The target is a bacterial L-rhamnose mutarotase: MKRIAEIIRVKKDRLSEYVKLHNNIPDEVLVEIKKANISNYSIFLDKETLFAYFEYTGDDFERDMSRMAKSEIIKIWWRKTDLCQEPFLDRDQGDWWKKLEQVFLWSK

The starting binder is a nanobody, numbered sequentially along its chain: QVQLQESGGGLVQAGGSLRLSCAASGNTLIDFRMGWYRQAPGKEREFVAAINFTDYTDYADSVKGRFTISRDNAKNTVYLQMNSLKPEDTAVYYCASGYFAYWGQGTQVTVSS

Backbone model:
């Protein structure tokens, strides 16, 4: 199991839109997330920073993400959420969200 | 299904320029992130440049200031303008969508001293 935490900024003038999108997330998007072996997916907001956390329980994360990225429902969804977001400049090259380092785990 | 086809590779002298093209087919709600990657013999594939549908760009440090990624949505094409080429830029260049959902066969770029 992989534990992934990521951050991105939400554009100030699209913050309400971003929250509304997630209050009305299509079931088909959730089905695709589940098919990608992603669970316990949450997004937190502090000012203009979004913090996402999820757990991956599959055996090939890159393959599962590649399959999800082919879904037309996911492409439409990511287009809507990407319009609301602004990436951090110091993110890993080629990424949209900035990956965070896990510095502590207690799993009991 | 989306298919990607790279073109524009070739042999060029150091200091020269090339423009790579990546034509996408079957694309109506295009991949929101497109990128160029390269692989030299005996080396791992490395990130070169990326562009998303809102025109945010990102570049590997080794190419920043020399390479420019762009796109033309009317032609469903992504470009990589490569200036001030160095022998170290010699590689097969691949165009790919986000998470490598779609990717092409590659085009060879060879930069001579």
């Amino acid at each position: 199991m992989k534990r992934i935490a990521e951050i991105i900024r939400v554009k100030k003038d699209r913050l309400s839109e971003y929250v509304k999108l997630h209050n009305n997330i299509p079931d088909e998007v959730l089905v695709e997330i589940k098919k990608a072996n992603i669970s316990n997916y949450s997004i937190f907001l502090d000012k203009e920073t979004l913090f996402a956390y999820f757990e991956y329980t599959g055996d090939d994360f890159e393959r599962d993400m590649s399959r999800m990225a082919k879904s037309e429902i996911i492409k439409i969804w990511w287009r809507k959420t990407d319009l609301c977001q602004e990436p951090f400049l110091d993110r890993d090259q080629g990424d949209w969200w900035k990956k965070l380092e896990q510095v502590f785990l207690w799993s009991k | 299904q989306v298919q990607l086809q790279e073109s524009g590779g070739g042999l060029v002298q150091a200091g020269g320029s090339l423009r790579l093209s990546c034509a996408a087919s079957g694309n109506t709600l295009i991949d929101f992130r497109m990128g160029w990657y390269r692989q030299a013999p005996g080396k791992e594939r490395e990130f070169v440049a990326a562009i998303n549908f809102t025109d945010y760009t990102d570049y590997a440090d080794s190419v920043k200031g020399r390479f420019t990624i762009s796109r033309d949505n009317a032609k469903n094409t992504v470009y990589l303008q490569m200036n001030s080429l160095k022998p170290e830029d010699t590689a097969v260049y691949y165009c790919a969508s986000g998470y490598f959902a779609y990717w092409g066969q590659g085009t060879q770029v060879t930069v001579s001293s």

The site on the target includes a helical face, with Met65, Ser66, Ala69, Lys70, Lys75, Trp78, Arg79, Asp82 and Leu83, and a loop carrying Pro87, Gln93, Gly94 and Trp96. All structures and effects on binding described here are computed, not measured. Each variant is built on the reference, the best design so far, and compared with it.

The first variant combines F32Q in CDR1 with F53I in CDR2. Binder Phe32 rests on target Trp78, and Phe53 on target Arg79, Asp82 and Leu83. Predicted affinity is higher, and this becomes the reference. Gln32 only grazes target Lys75, while Ile53 stays against Arg79 and Asp82. Smaller side chains may let the loops settle more comfortably, but neither substitution can be credited alone.

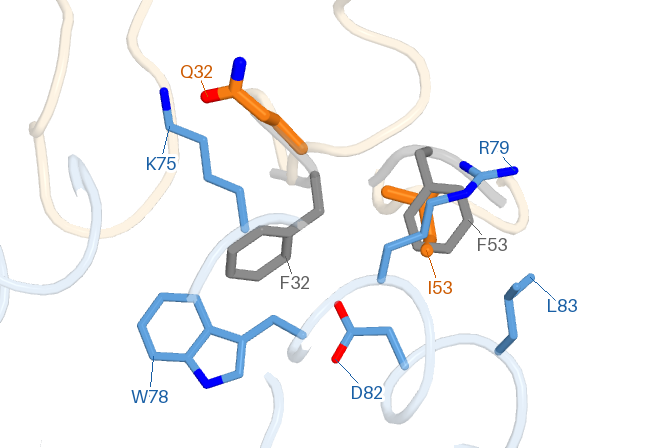
F32Q and F53I near target Lys75, Trp78, Arg79, Asp82 and Leu83, with old side chains gray, new ones orange and target residues blue. Throughout, dashed lines are the polar contacts of just the one model drawn; a bond that most other predictions lack is treated as absent in the text.

T57N and D58K come together in CDR2. Binder Thr57 brushes target Arg91, and Asp58 hydrogen-bonds to the backbone of target Gly94. The pair is predicted to be severely damaging. No reliable binding arrangement emerges. Lysine cannot accept a hydrogen bond as aspartate does, and it brings positive charge near Arg91, though Asn57 may share the blame.

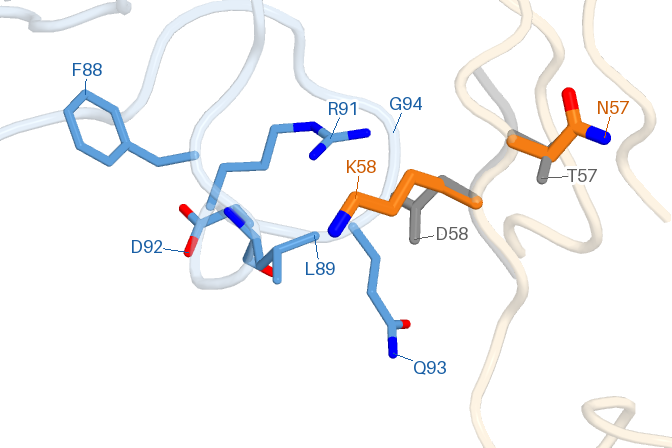
T57N and D58K overlaid on the reference pose, beside target Arg91, Gln93 and Gly94.

I30N replaces a CDR1 isoleucine that lies against target Arg79. By the model, this variant is far less likely to bind. Its placement on the target becomes uncertain. Arginine has a hydrocarbon stem beneath its charged tip, and polar asparagine may cover that stem poorly or support the binder's loop less well.

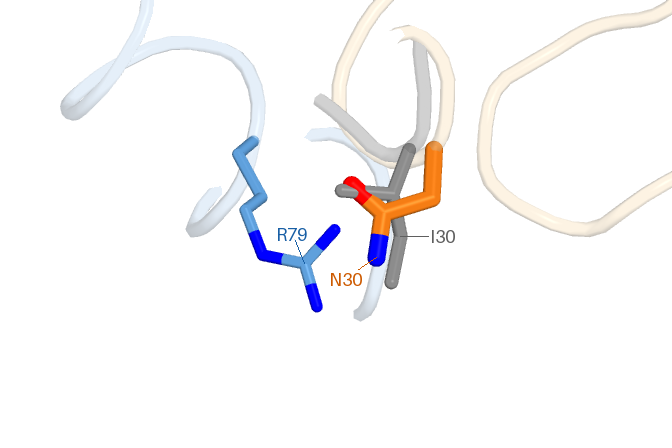
I30N overlaid on the reference pose, beside target Arg79.

I30L puts leucine in place of the same isoleucine next to target Arg79. The substitution is predicted to be tolerated, with no clear gain, so Ile30 stays. Leucine makes only a glancing contact with Arg79, suggesting that nonpolar character matters more here than a close fit.

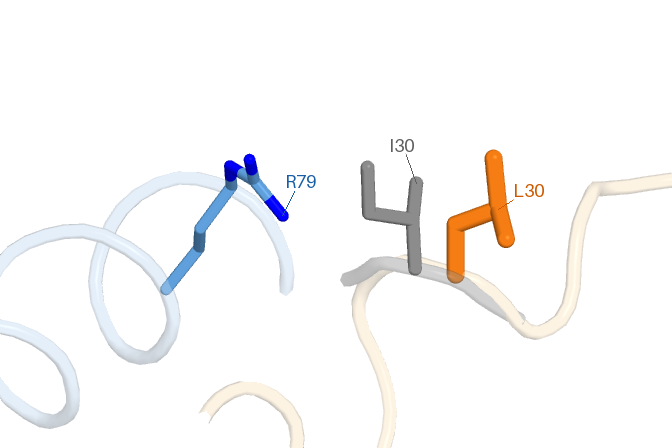
I30L beside target Arg79.

D58S changes only the binder aspartate that hydrogen-bonds to target Gly94. Predicted affinity is much lower. The model finds no dependable pose. Serine is shorter and uncharged, so it probably cannot reproduce the carboxylate's bond to the backbone. Losing Asp58 is thus costly even with Thr57 intact.

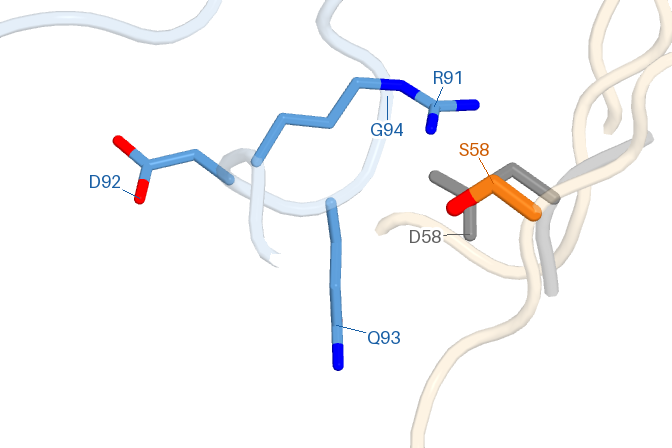
D58S beside target Arg91, Asp92, Gln93 and Gly94.

In CDR2, N52S shortens an asparagine that sits against target Trp96. This is predicted to be advantageous, and Ser52 joins the reference. Serine touches the same tryptophan, so the contacts do not explain the gain. A smaller polar group may simply fit more easily beside the ring.

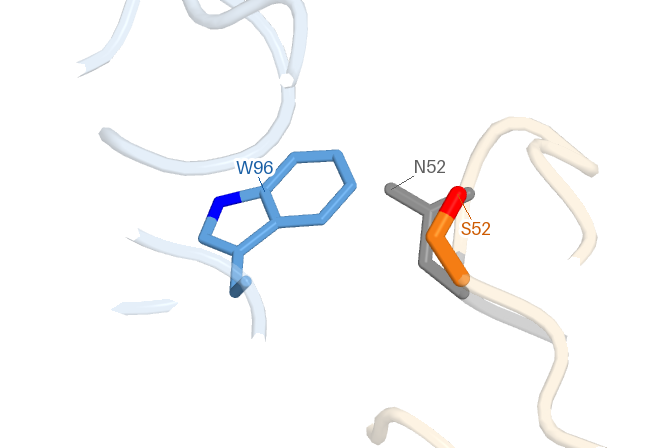
N52S beside target Trp96.

Y102I alters a CDR3 tyrosine that now lies along target Lys70 and Lys75 and hydrogen-bonds to the latter. The model makes this variant much less likely to bind. It cannot be placed with confidence. Isoleucine has neither a flat ring for the lysine stems nor a hydroxyl, and either loss could matter.

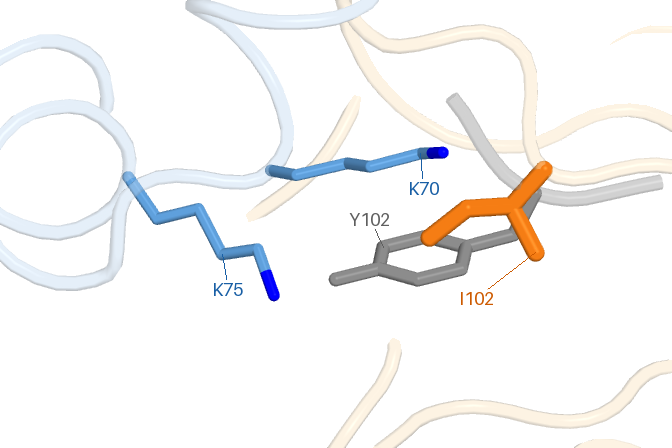
Y102I overlaid on the reference pose, beside target Lys70 and Lys75.

I30W enlarges binder Ile30, which only skims target Arg79 in the current reference. Predicted affinity is essentially unchanged, and isoleucine is kept. Tryptophan lies more fully against Arg79, yet the added contact brings no clear benefit. With the leucine and asparagine results, this suggests that the position accepts hydrophobic groups of quite different sizes.

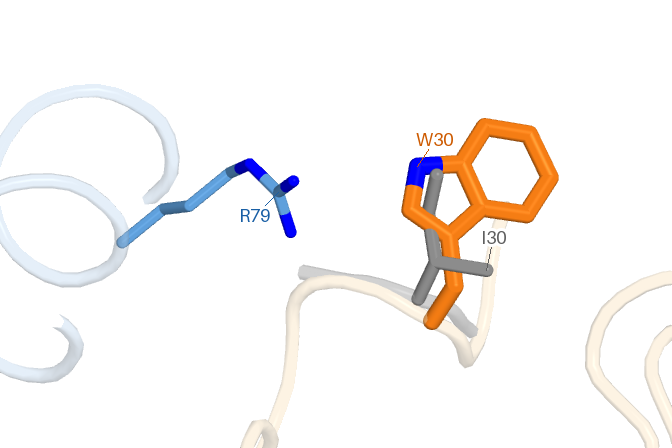
I30W beside target Arg79.

Y99W and Y102W exchange two CDR3 tyrosines for tryptophans. Binder Tyr99 nestles against target Met65, Ala69 and Trp78, with its backbone hydrogen-bonded to Ser66, while Tyr102 engages target Lys70 and Lys75. Together the substitutions are predicted to be highly damaging. No convincing complex results. Aromatic character alone seems insufficient: the larger rings may crowd the helices, and both hydroxyls are gone. The two effects cannot be separated.

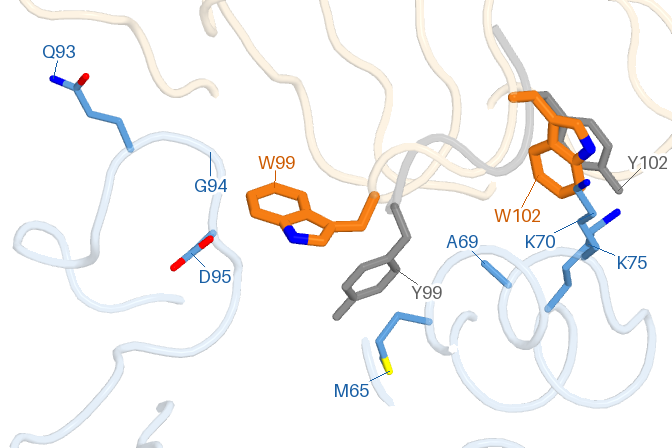
Y99W and Y102W overlaid on the reference pose, with target Met65, Ala69, Lys70 and Lys75.

T54S removes a methyl group from a CDR2 threonine in contact with target Leu83. The model treats it as tolerated but no improvement, and Thr54 remains. Serine lightly touches target Lys11, Asp82 and Leu83, so the methyl group appears to contribute little.

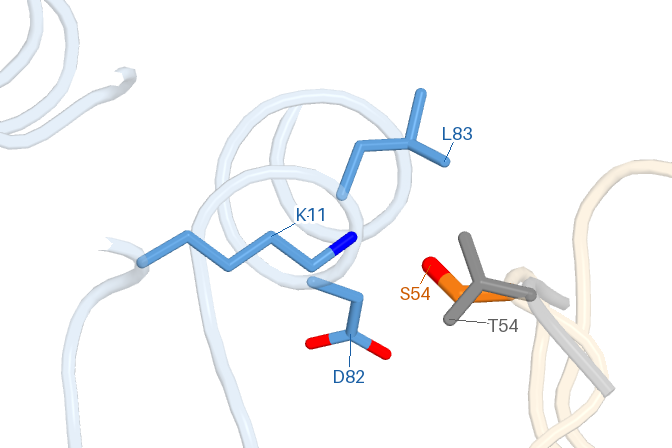
T54S beside target Lys11, Asp82 and Leu83.

Y99R is paired with F100V in CDR3. Binder Tyr99 covers target Met65, Ala69 and Trp78, and both it and Phe100 hydrogen-bond through their backbones to target Ser66. Predicted affinity is far lower. The binder has no well-defined pose. Arginine may suit that largely nonpolar patch poorly, and branched valine could distort the backbone that meets Ser66. Either or both could be responsible.

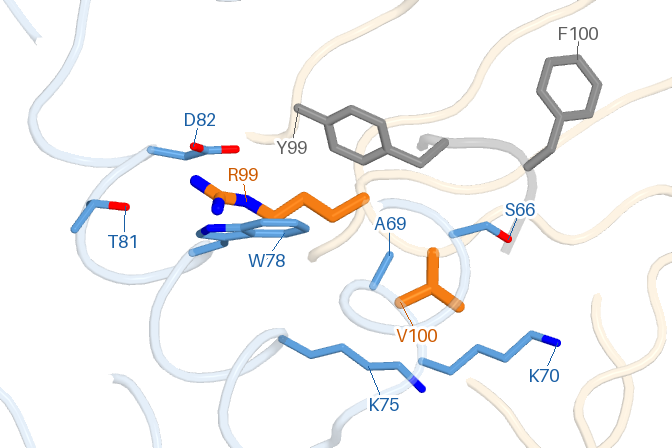
Y99R and F100V overlaid on the reference pose, near target Ser66, Ala69 and Trp78.

G98V adds a side chain to CDR3 where glycine makes only faint contact with target Ala69. By the model, the variant is more likely to bind, and it becomes the reference. Val98 presses against target Trp78, and binder Gln32 gains a hydrogen bond to the backbone of target Ala69. Valine probably fills spare room beside the tryptophan and may also steady the loop.

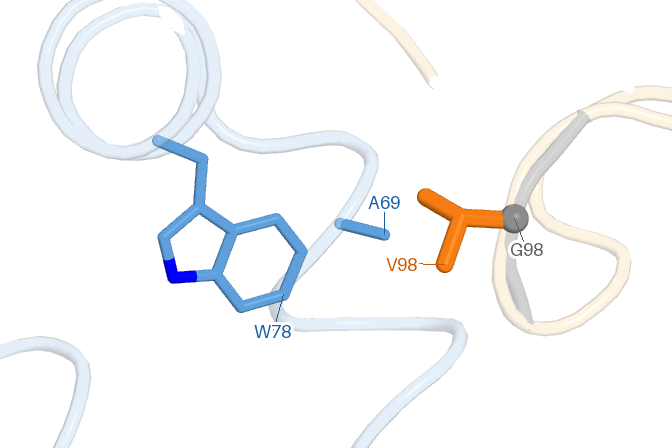
G98V beside target Ala69 and Trp78.

I53Q replaces the CDR2 isoleucine, now resting on target Arg79, Asp82 and Leu83. It is predicted to be strongly damaging. Gln53 keeps only Arg79, and the binder shifts, losing the Val98 contact with target Trp78 and the hydrogen bonds from Gln32 to target Ala69 and from Phe100 to target Ser66. A compact hydrophobic group here may help seat the whole interface.

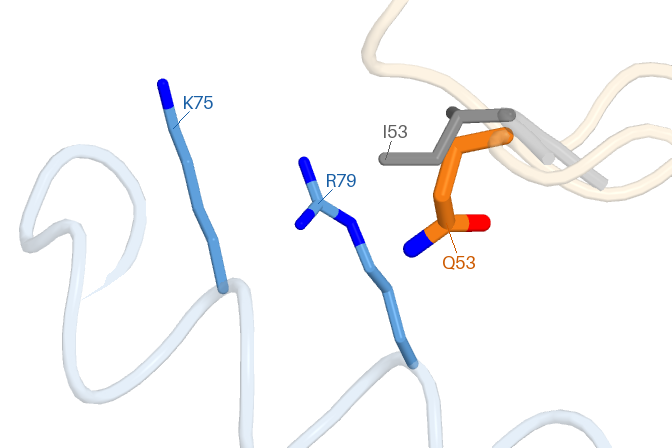
I53Q near target Lys75 and Arg79, with the reference binder overlaid on the variant's pose.

Y99N changes only binder Tyr99, which in this reference contacts target Met65 and Trp78 and retains its backbone bond to Ser66. Predicted affinity is sharply lower. The model cannot settle on a placement. Asparagine could in principle make the same backbone bond, so the lost ring is the likelier cause. Tyrosine's particular shape may matter, since the variants with tryptophan and arginine here also fare badly.

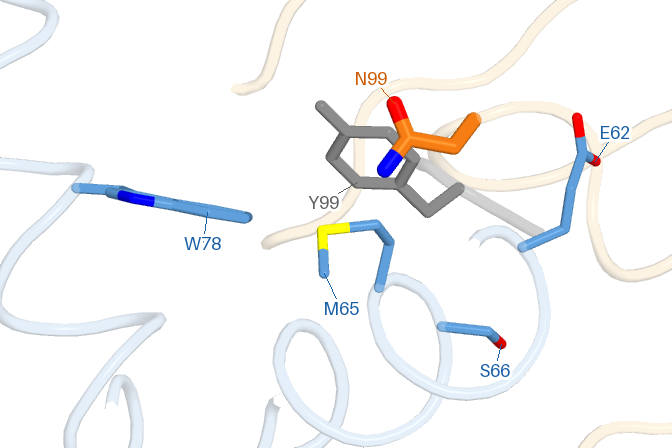
Y99N beside target Glu62, Met65, Ser66 and Trp78.

I53P puts proline where binder Ile53 meets target Arg79, Asp82 and Leu83. The modelled likelihood of binding falls steeply. No trustworthy pose is found. Proline is nonpolar, but it has less reach and restricts the backbone, so this position seems to need a suitable shape as well as hydrophobicity.

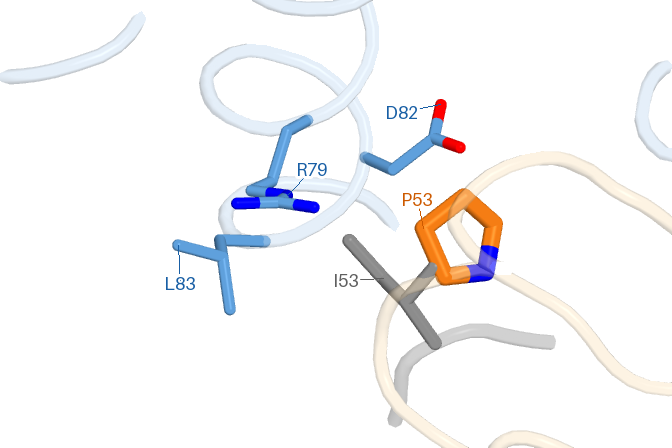
I53P beside target Arg79, Asp82 and Leu83.

Q32S and S52A trim residues in CDR1 and CDR2. Binder Gln32 hydrogen-bonds to the backbone of target Ala69 and leans on Lys75, while Ser52 touches target Trp96. The combination is predicted to be very damaging. Ser32 has no lasting target contact, although Ala52 still meets Trp96. Binder Tyr59 gains a backbone hydrogen bond to target Gln93, but Ile53 loses its contact with target Asp82. The lost reach at position 32 is a plausible cause, though removing the hydroxyl at 52 may contribute.

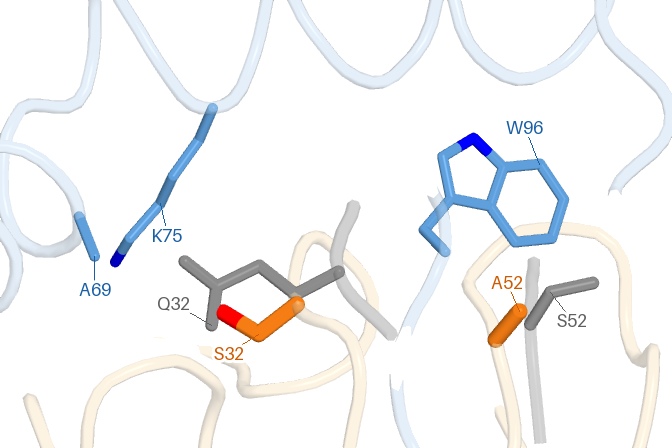
Q32S and S52A with target Ala69, Lys75 and Trp96.

The best design overall carries F32Q, N52S, F53I and G98V: QVQLQESGGGLVQAGGSLRLSCAASGNTLIDQRMGWYRQAPGKEREFVAAISITDYTDYADSVKGRFTISRDNAKNTVYLQMNSLKPEDTAVYYCASVYFAYWGQGTQVTVSS

Its predicted affinity is much higher than that of the starting nanobody, and its interface is modelled with confidence. That interface includes salt bridges from binder Asp31 to target Arg79 and from binder Arg33 to target Asp82, neither tested by substitution.

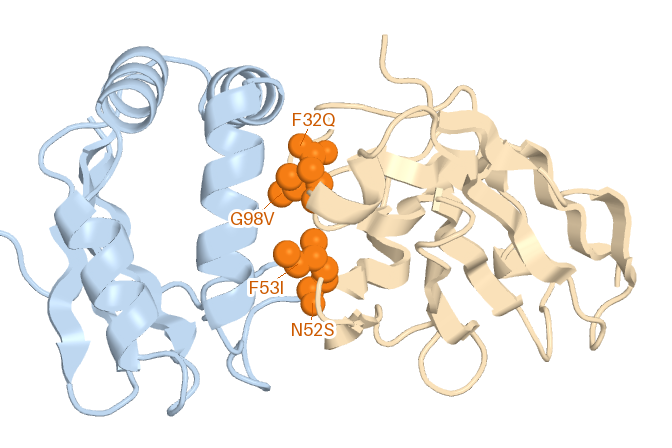
The final complex, with the target pale blue, the binder pale orange and side chains that differ from the start as orange spheres.

On the target's helical face, the predictions favor well-fitted nonpolar surfaces: binder Val98 against Trp78, Tyr99 against Met65 and Trp78, and Ile53 against Arg79, Asp82 and Leu83. They also favor binder Tyr102 for the lysines at target positions 70 and 75, and a CDR3 backbone placed to bond with Ser66. Binder Gln32 has the reach to bond with target Ala69, though its contribution is never isolated. Along the target's loop, the preferred binder residues are a small serine at 52 beside Trp96 and aspartate at 58 for the Gly94 backbone.

There is latitude at binder position 30, among the hydrophobic residues tried, and at 54, between threonine and serine. The predictions argue against asparagine at 30, glutamine or proline at 53, and giving up Asp58, Tyr99 or Tyr102.